Designing a nanobody against ClpS

The target is the ATP-dependent Clp protease adapter protein ClpS from Pseudomonadota.

Target sequence: MAKTLSRPLLQQQNANRVGPTRKPGLDLLEKDEVKAKRPSMWNIVFYNDDYTSMDFVVFALIGVFHRSTEDALALTLAVHTQGKGIAGTYPFEIAEQKQCEVLLMAKIEEHPLRVEIERV

Starting nanobody, numbered sequentially like the target: QVKLEESGGGLVQAGRSLRLSCAASEHLFSKSLLGWFRQAPGKERESVAVINSSGDSTSYADSVKGRFTISRDNAKKTLYLQMNSLKPEDTAVYYCAAFERLGRGGESWGQGTQVTVSS

In silico complex, binder last:
């Protein structure tokens, strides 16, 4: 599906602009940044463990990943039965942000849930 | 000590209905993801329906959507599976299960009840 939108303009981050080290000169780093018009996508992966409650996993999938309740239940069971499950797939910055959010939630609830991100 | 106990299975003609019941201990009932699973001869056990601890969210296997309904009675600590429009392919041993935690140590299973659907 077209995400939102792809980024038609010269920049991908629907922001007006460039990263912090933007300089007028041309170098390979800047060309590589421009070449990456489609951001790489990353899976956020939950891993099975013996201590994290099923209710917590369902809650996180609904609250952080906006899964429907039906999907959240099925995914939680899949983590249990298959050893892991993909909570969602996002561009790197968003995937890292959501990973950190879930890990913080798990720490507050004293769950040892392992959450990793991996490039698609 | 019996933590989960199924009842209601039996032989039934295709097109008819059965309701399975699962009595659960208070702890399992209040703190667990609850579900019905089934295993047909020579096949792996598969999920049929699950319901969360609050009872407001359910999920069903595609093969039973629209025909089966999972529900819970908190006062009786009983999980139900209403099975309508039964088909021969629904023939299996049906298990009640509770999942408190992600790992295998957090799951509890009943002994199973046979459902046989004849043509």
């Amino acid at each position: 599906m077209a995400k939102t939108l792809s980024r038609p303009l010269l920049q991908q981050q629907n922001a007006n602009r460039v990263g912090p080290t933007r300089k007028p000169g041309l170098d390979l780093l800047e060309k590589d940044e421009v070449k990456a018009k489609r951001p790489s996508m990353w899976n956020i992966v939950f891993y099975n463990d013996d201590y994290t409650s099923m209710d917590f996993v369902v809650f996180a999938l609904i609250g952080v990943f906006h899964r429907s309740t039906e999907d959240a239940l099925a995914l939680t069971l899949a983590v249990h039965t298959q050893g892991k499950g993909i909570a969602g797939t996002y561009p790197f910055e968003i995937a890292e942000q959501k990973q950190c959010e879930v890990l913080l939630m798990a720490k507050i609830e004293e769950h040892p849930l392992r959450v990793e991100i991996e490039r698609v | 000590q019996v933590k989960l106990e199924e009842s209601g299975g039996g032989l039934v003609q295709a097109g008819r209905s059965l309701r399975l019941s699962c009595a659960a201990s208070e702890h399992l009932f209040s703190k667990s993801l609850l579900g019905w699973f089934r295993q047909a001869p020579g096949k792996e056990r598969e999920s049929v329906a699950v319901i969360n601890s609050s009872g407001d969210s359910t999920s069903y296997a595609d093969s039973v959507k629209g025909r089966f309904t999972i529900s819970r009675d908190n006062a009786k600590k009983t999980l139900y599976l209403q099975m309508n429009s039964l088909k021969p392919e629904d023939t299996a041993v049906y298990y009640c299960a509770a999942f408190e935690r992600l790992g295998r140590g957090g799951e509890s299973w009943g002994q199973g009840t046979q459902v046989t659907v004849s043509s």

All structures and binding effects here are computed predictions, not measurements.

1. Is replacing binder glycine 103, whose backbone hydrogen-bonds to that of target Asp49, with valine predicted to strengthen binding? No, predicted binding gets weaker, and the starting design remains the incumbent, the best so far. No reliable pose emerges; the loop may need glycine's small size or flexibility.

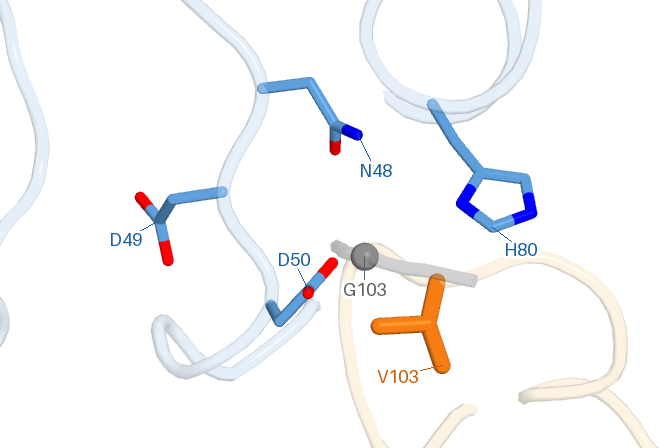
Glycine 103 to valine, old residue gray and new orange, with target Asn48, Asp49, Asp50 and His80 in blue. In every panel, a dashed line is a polar contact in that particular model; the description keeps to bonds found in a majority of the models.

2. Binder Ser53 hydrogen-bonds to target Asp55. Does the serine 53 to arginine variant bind more tightly than the incumbent in the model? No, about as tightly. Arginine forms a salt bridge with Asp55, apparently an even trade, and is not kept.

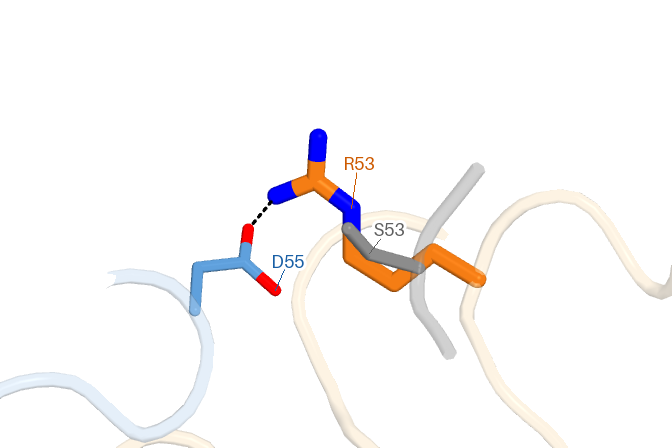
Serine 53 to arginine, with target Asp55.

3. Can you tell whether serine 53 to alanine, removing the hydroxyl that bonds to target Asp55, improves predicted affinity? No, it holds steady, and serine stays. Alanine hardly reaches Asp55, suggesting that this hydrogen bond contributes little.

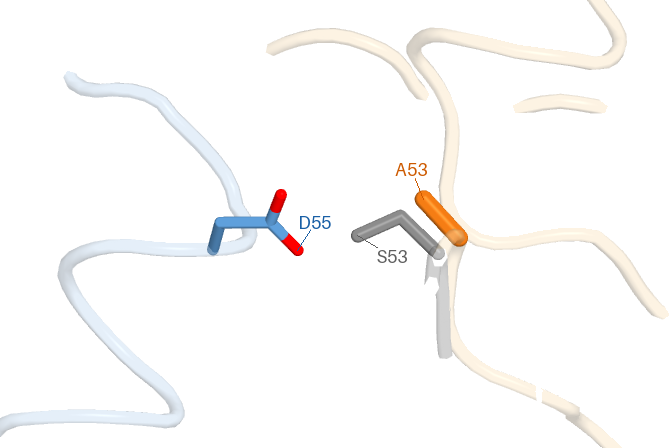
Serine 53 to alanine, with target Asp55.

4. Binder Arg101 contacts target Asp50 and Tyr51, while Glu107 hydrogen-bonds to target His80. Do arginine 101 to lysine and glutamate 107 to glutamine strengthen modelled binding? No, it stays about the same, and neither is kept. Both new residues only graze the target, but the pose shifts and binder Leu33 finds new partners, perhaps compensating.

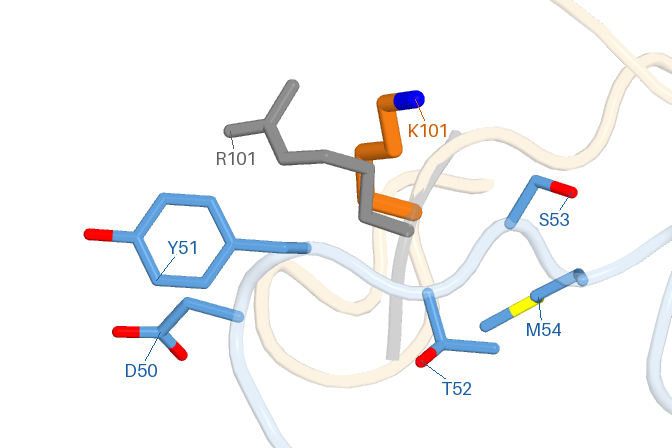
Arginine 101 to lysine, with target Asp50 through Met54.

5. Binder Lys31 brushes target Asp55, and Phe99 rests against target Met54, Leu77 and His80. With lysine 31 to glycine and phenylalanine 99 to serine, is the nanobody expected to bind more tightly? No, far less tightly, with no dependable pose. Losing the aromatic ring is the likelier cause, though this round cannot separate the replacements.

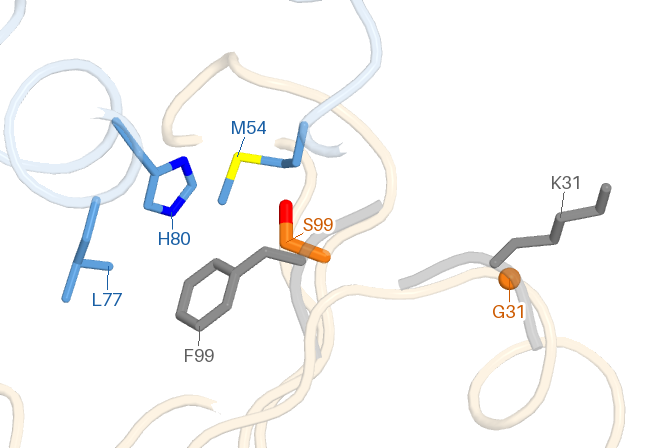
Lysine 31 to glycine and phenylalanine 99 to serine, with target Met54, Leu77 and His80.

6. Binder Arg101 lies against target Asp50 and Tyr51, hydrogen-bonding to the Asp50 backbone. Would you say arginine 101 to histidine improves predicted affinity? Yes, it improves, making this the incumbent. Histidine keeps the same contacts, so they do not explain the gain; a compact ring may be easier to hold in place.

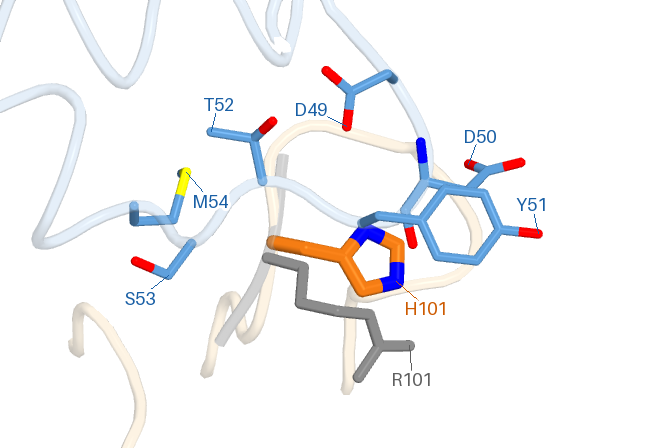
Arginine 101 to histidine, with target Asp49 through Met54.

7. Binder Leu102 nestles among target Asn48, Thr52, Met54, Val57 and Val79, and Gly103 bonds to target Asp49. Do leucine 102 to arginine and glycine 103 to aspartate strengthen computed binding? No, it gets much weaker. The pose shifts, with arginine leaving the pocket for a salt bridge to target Asp50. The pocket probably disfavors charge, though either replacement could be responsible.

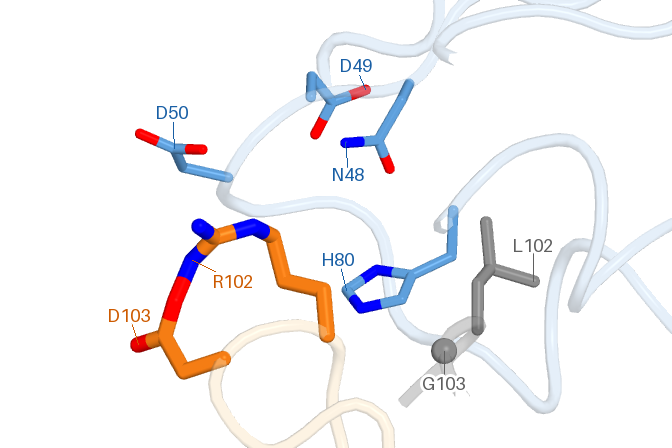
Leucine 102 to arginine and glycine 103 to aspartate, the old binder overlaid on the new pose, with target Asn48, Asp49, Asp50 and His80.

8. Binder Ser59 touches target Glu70 and Leu73. Is the serine 59 to aspartate variant predicted to bind more tightly? No, about as tightly, so serine stays. Aspartate keeps both contacts, while binder Lys65 loses its salt bridge to Glu70, which suggests that bridge is dispensable.

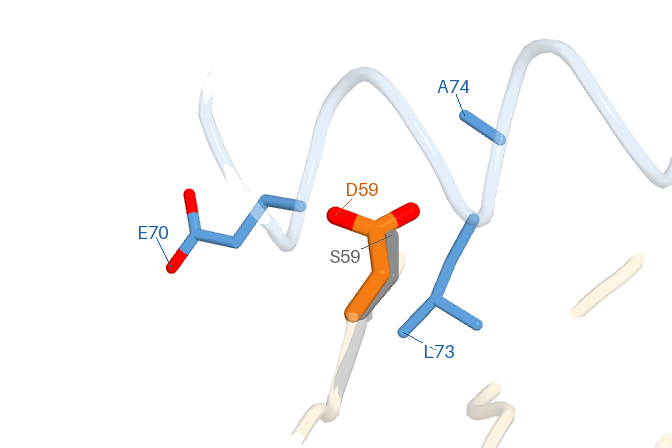
Serine 59 to aspartate, with target Glu70, Leu73 and Ala74.

9. Binder Phe99 meets target Met54, Leu77 and His80, and His101 meets target Asp50 and Tyr51. Can you tell whether phenylalanine 99 to glutamine with histidine 101 to phenylalanine improves predicted affinity? No, it drops sharply, leaving no trustworthy pose. Lost hydrophobic packing at 99, lost hydrogen bonding at 101, or both may be responsible.

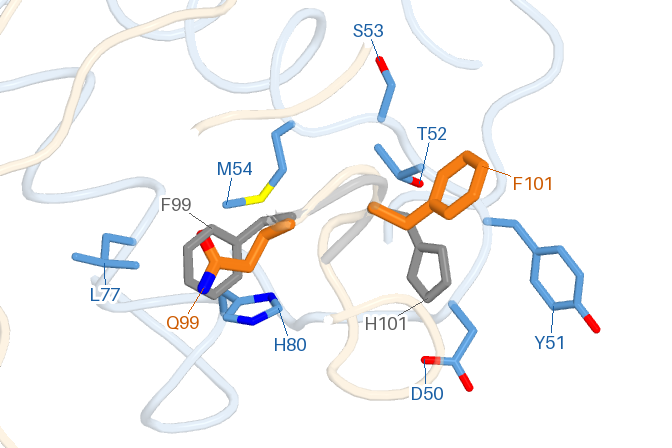
Phenylalanine 99 to glutamine and histidine 101 to phenylalanine, with target Asp50, Tyr51, Met54, Leu77 and His80.

10. Binder Phe99 and Leu102 both touch target Met54 and nearby hydrophobic residues. Do phenylalanine 99 to methionine and leucine 102 to asparagine strengthen modelled binding? No, it gets far weaker. The pose is uncertain, but putting a polar amide in leucine's pocket is one plausible cost.

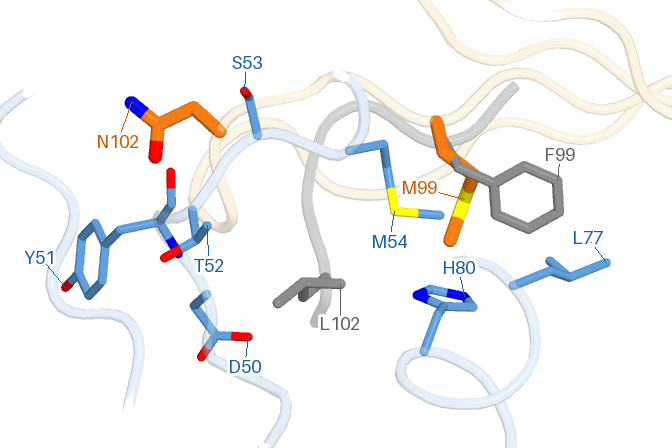
Phenylalanine 99 to methionine and leucine 102 to asparagine, overlaid on the earlier pose, with target Thr52, Met54, Leu77 and His80.

11. Binder Gly105 scarcely reaches target Asp50. Is the glycine 105 to lysine variant expected to bind more tightly? Yes, more tightly, and it becomes the incumbent. Lysine lies against Asp50 without a salt bridge, so the added packing may be what helps.

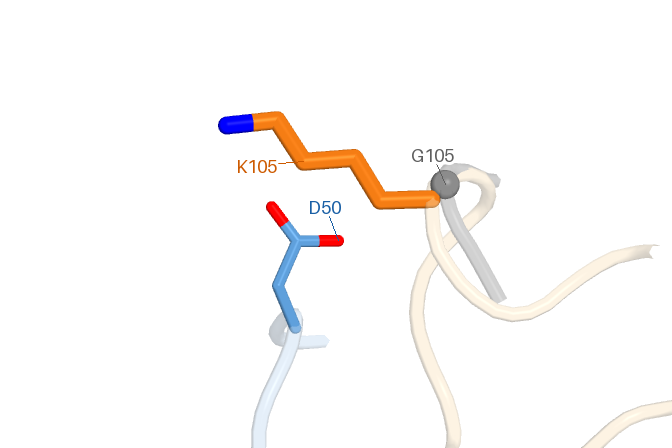
Glycine 105 to lysine, with target Asp50.

12. Binder His101 now rests on target Asp50 and Tyr51. Would you say the reversal, histidine 101 to arginine, improves predicted affinity? No, it drops. Arginine bonds to the Tyr51 backbone but gives up the packing against Asp50. As in round 6, the compact ring seems to suit this loop better.

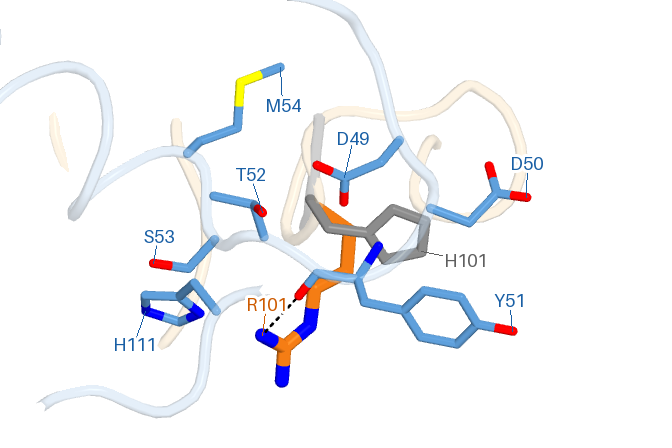
Histidine 101 to arginine, with target Asp49 through Met54 and His111.

13. Binder Ser57 touches target Thr69 and Leu73, and Leu102 occupies its pocket beside target Val57 and Val79. Do serine 57 to arginine and leucine 102 to phenylalanine strengthen computed binding? No, it gets much weaker. Arginine moves to target Ile62, while phenylalanine reaches further, to target Tyr47, Thr76 and Leu113. The ring may crowd the pocket, or arginine may dislike its nonpolar neighbor.

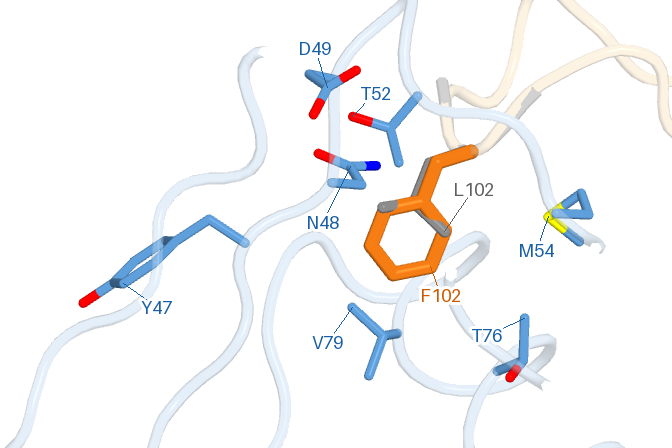
Leucine 102 to phenylalanine, with target Tyr47, Asn48, Thr52, Met54, Thr76 and Val79.

14. Binder Glu107 leans on target His80 and hydrogen-bonds to it. Is the glutamate 107 to arginine variant predicted to bind more tightly? No, far less tightly. Arginine keeps both interactions, although binder Lys105 loses its packing against target Asp50. The contacts hardly explain so large a loss; the charge reversal may contribute.

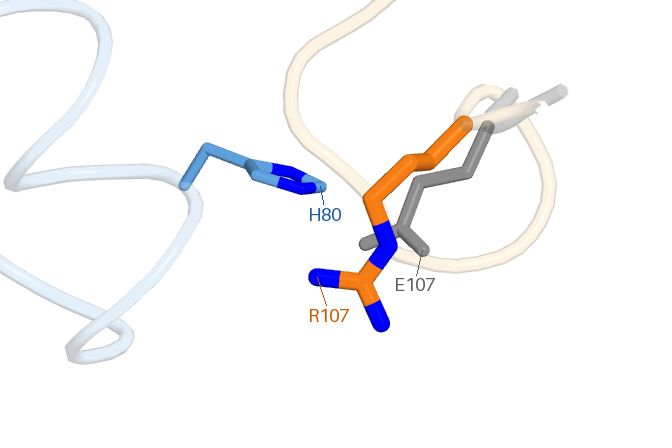
Glutamate 107 to arginine, with target His80.

15. Binder Lys105 lies along target Asp50. Can you tell whether lysine 105 to serine improves modelled affinity? No, it drops. Serine hydrogen-bonds to Asp50 but loses the packing, suggesting that the bond cannot make up for the missing bulk.

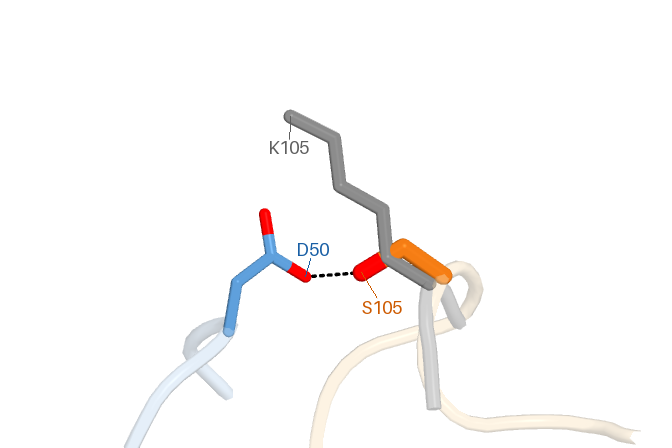
Lysine 105 to serine, with target Asp50.

16. Binder Leu33 contacts target Met54 and Leu73, and Ser57 contacts target Thr69 and Leu73. Do leucine 33 to tyrosine and serine 57 to phenylalanine strengthen predicted binding? Yes, greatly, and both enter the incumbent. Tyr33 keeps leucine's partners, adds target Val58 and hydrogen-bonds to target Asp55, which binder Ser53 releases. Phe57 covers target Val58, Phe59, Ile62 and Thr69. The rings probably bury more of this largely hydrophobic helical surface, though neither can be credited alone.

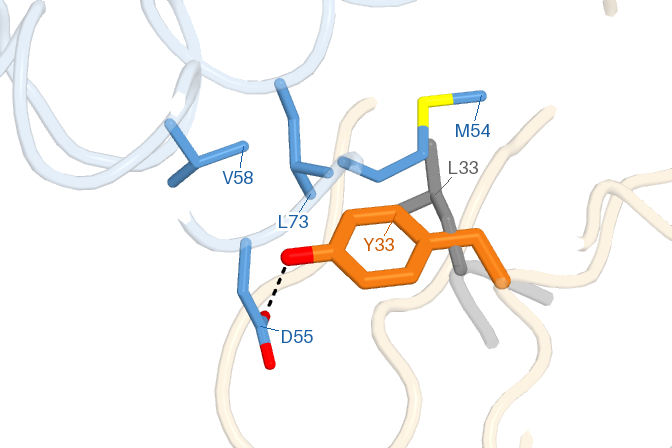
Leucine 33 to tyrosine, with target Met54, Asp55, Val58 and Leu73.

17. Binder Lys105 rests against target Asp50 and now also bonds to it through its own backbone. Is the lysine 105 to threonine variant expected to bind more tightly? No, about as tightly, so lysine stays. Threonine hydrogen-bonds to Asp50 and, unlike serine, preserves the packing, which appears to matter more than charge.

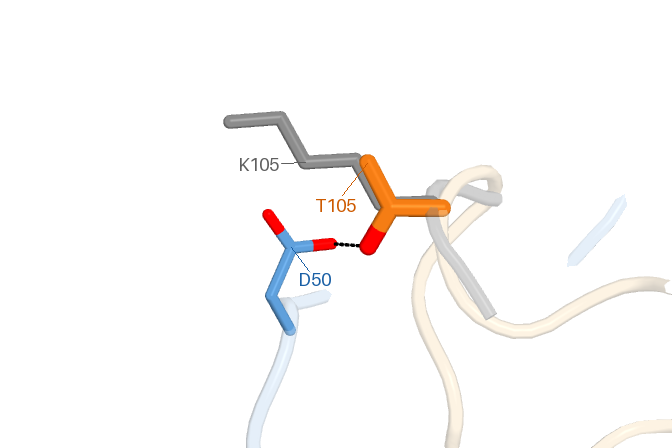
Lysine 105 to threonine, with target Asp50.

18. Binder Leu102 sits among target Asn48, Thr52, Val57 and Val79. Would you say leucine 102 to asparagine alone improves predicted affinity? No, it drops steeply. Asparagine keeps the backbone hydrogen bonds and adds a bond to the backbone of target Tyr47, but loses Val79. That bond probably cannot repay the cost of burying a polar group.

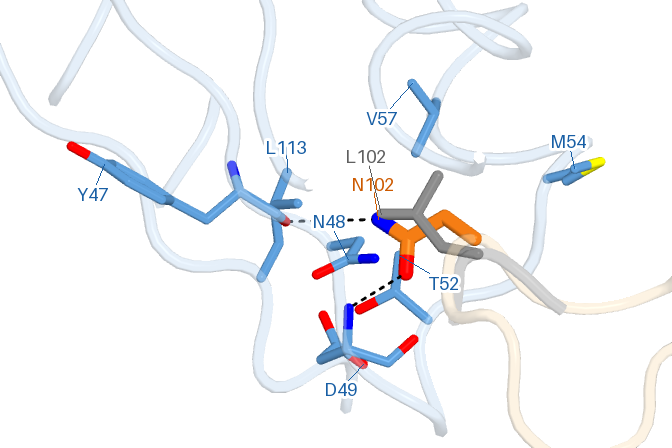
Leucine 102 to asparagine, with target Tyr47, Asn48, Thr52, Met54, Val57 and Leu113.

The best design comes from round 16 and is predicted to bind far better than the start. It carries leucine 33 to tyrosine, serine 57 to phenylalanine, arginine 101 to histidine and glycine 105 to lysine.

Final sequence: QVKLEESGGGLVQAGRSLRLSCAASEHLFSKSYLGWFRQAPGKERESVAVINSSGDFTSYADSVKGRFTISRDNAKKTLYLQMNSLKPEDTAVYYCAAFEHLGRKGESWGQGTQVTVSS

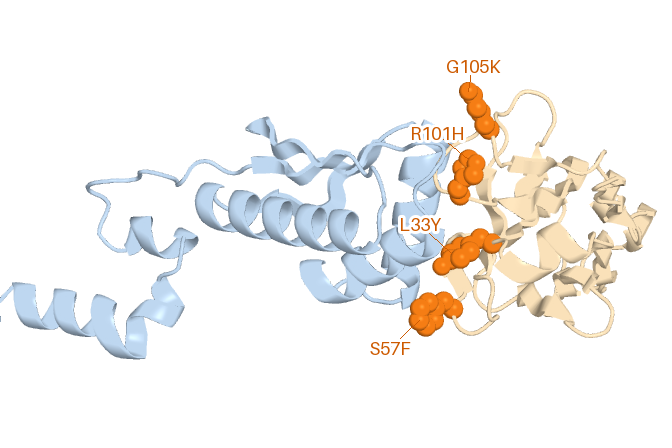
The final complex, target pale blue and binder pale orange, with side chains that differ from the start as orange spheres.

The predictions favor a binder whose CDR3 loop places Leu102 in the pocket beside target Val57 and Val79, with flexible Gly103 next to it and backbone hydrogen bonds to target Asp49, Thr52 and His80. Around target Asp50, they prefer histidine over arginine at binder position 101, and a side chain large enough to pack, lysine or threonine, at 105. On the target's helices they favor the binder's aromatic pair Tyr33 and Phe57, and probably Phe99, although it is only ever replaced alongside another residue. Binder positions 53 and 59 tolerate the replacements tried.

The changes to avoid are a polar residue at 102, valine at 103, serine at 105 and arginine at 107, and possibly extra bulk at 102. Across these predictions, well-fitted packing tends to count for more than an added hydrogen bond or salt bridge.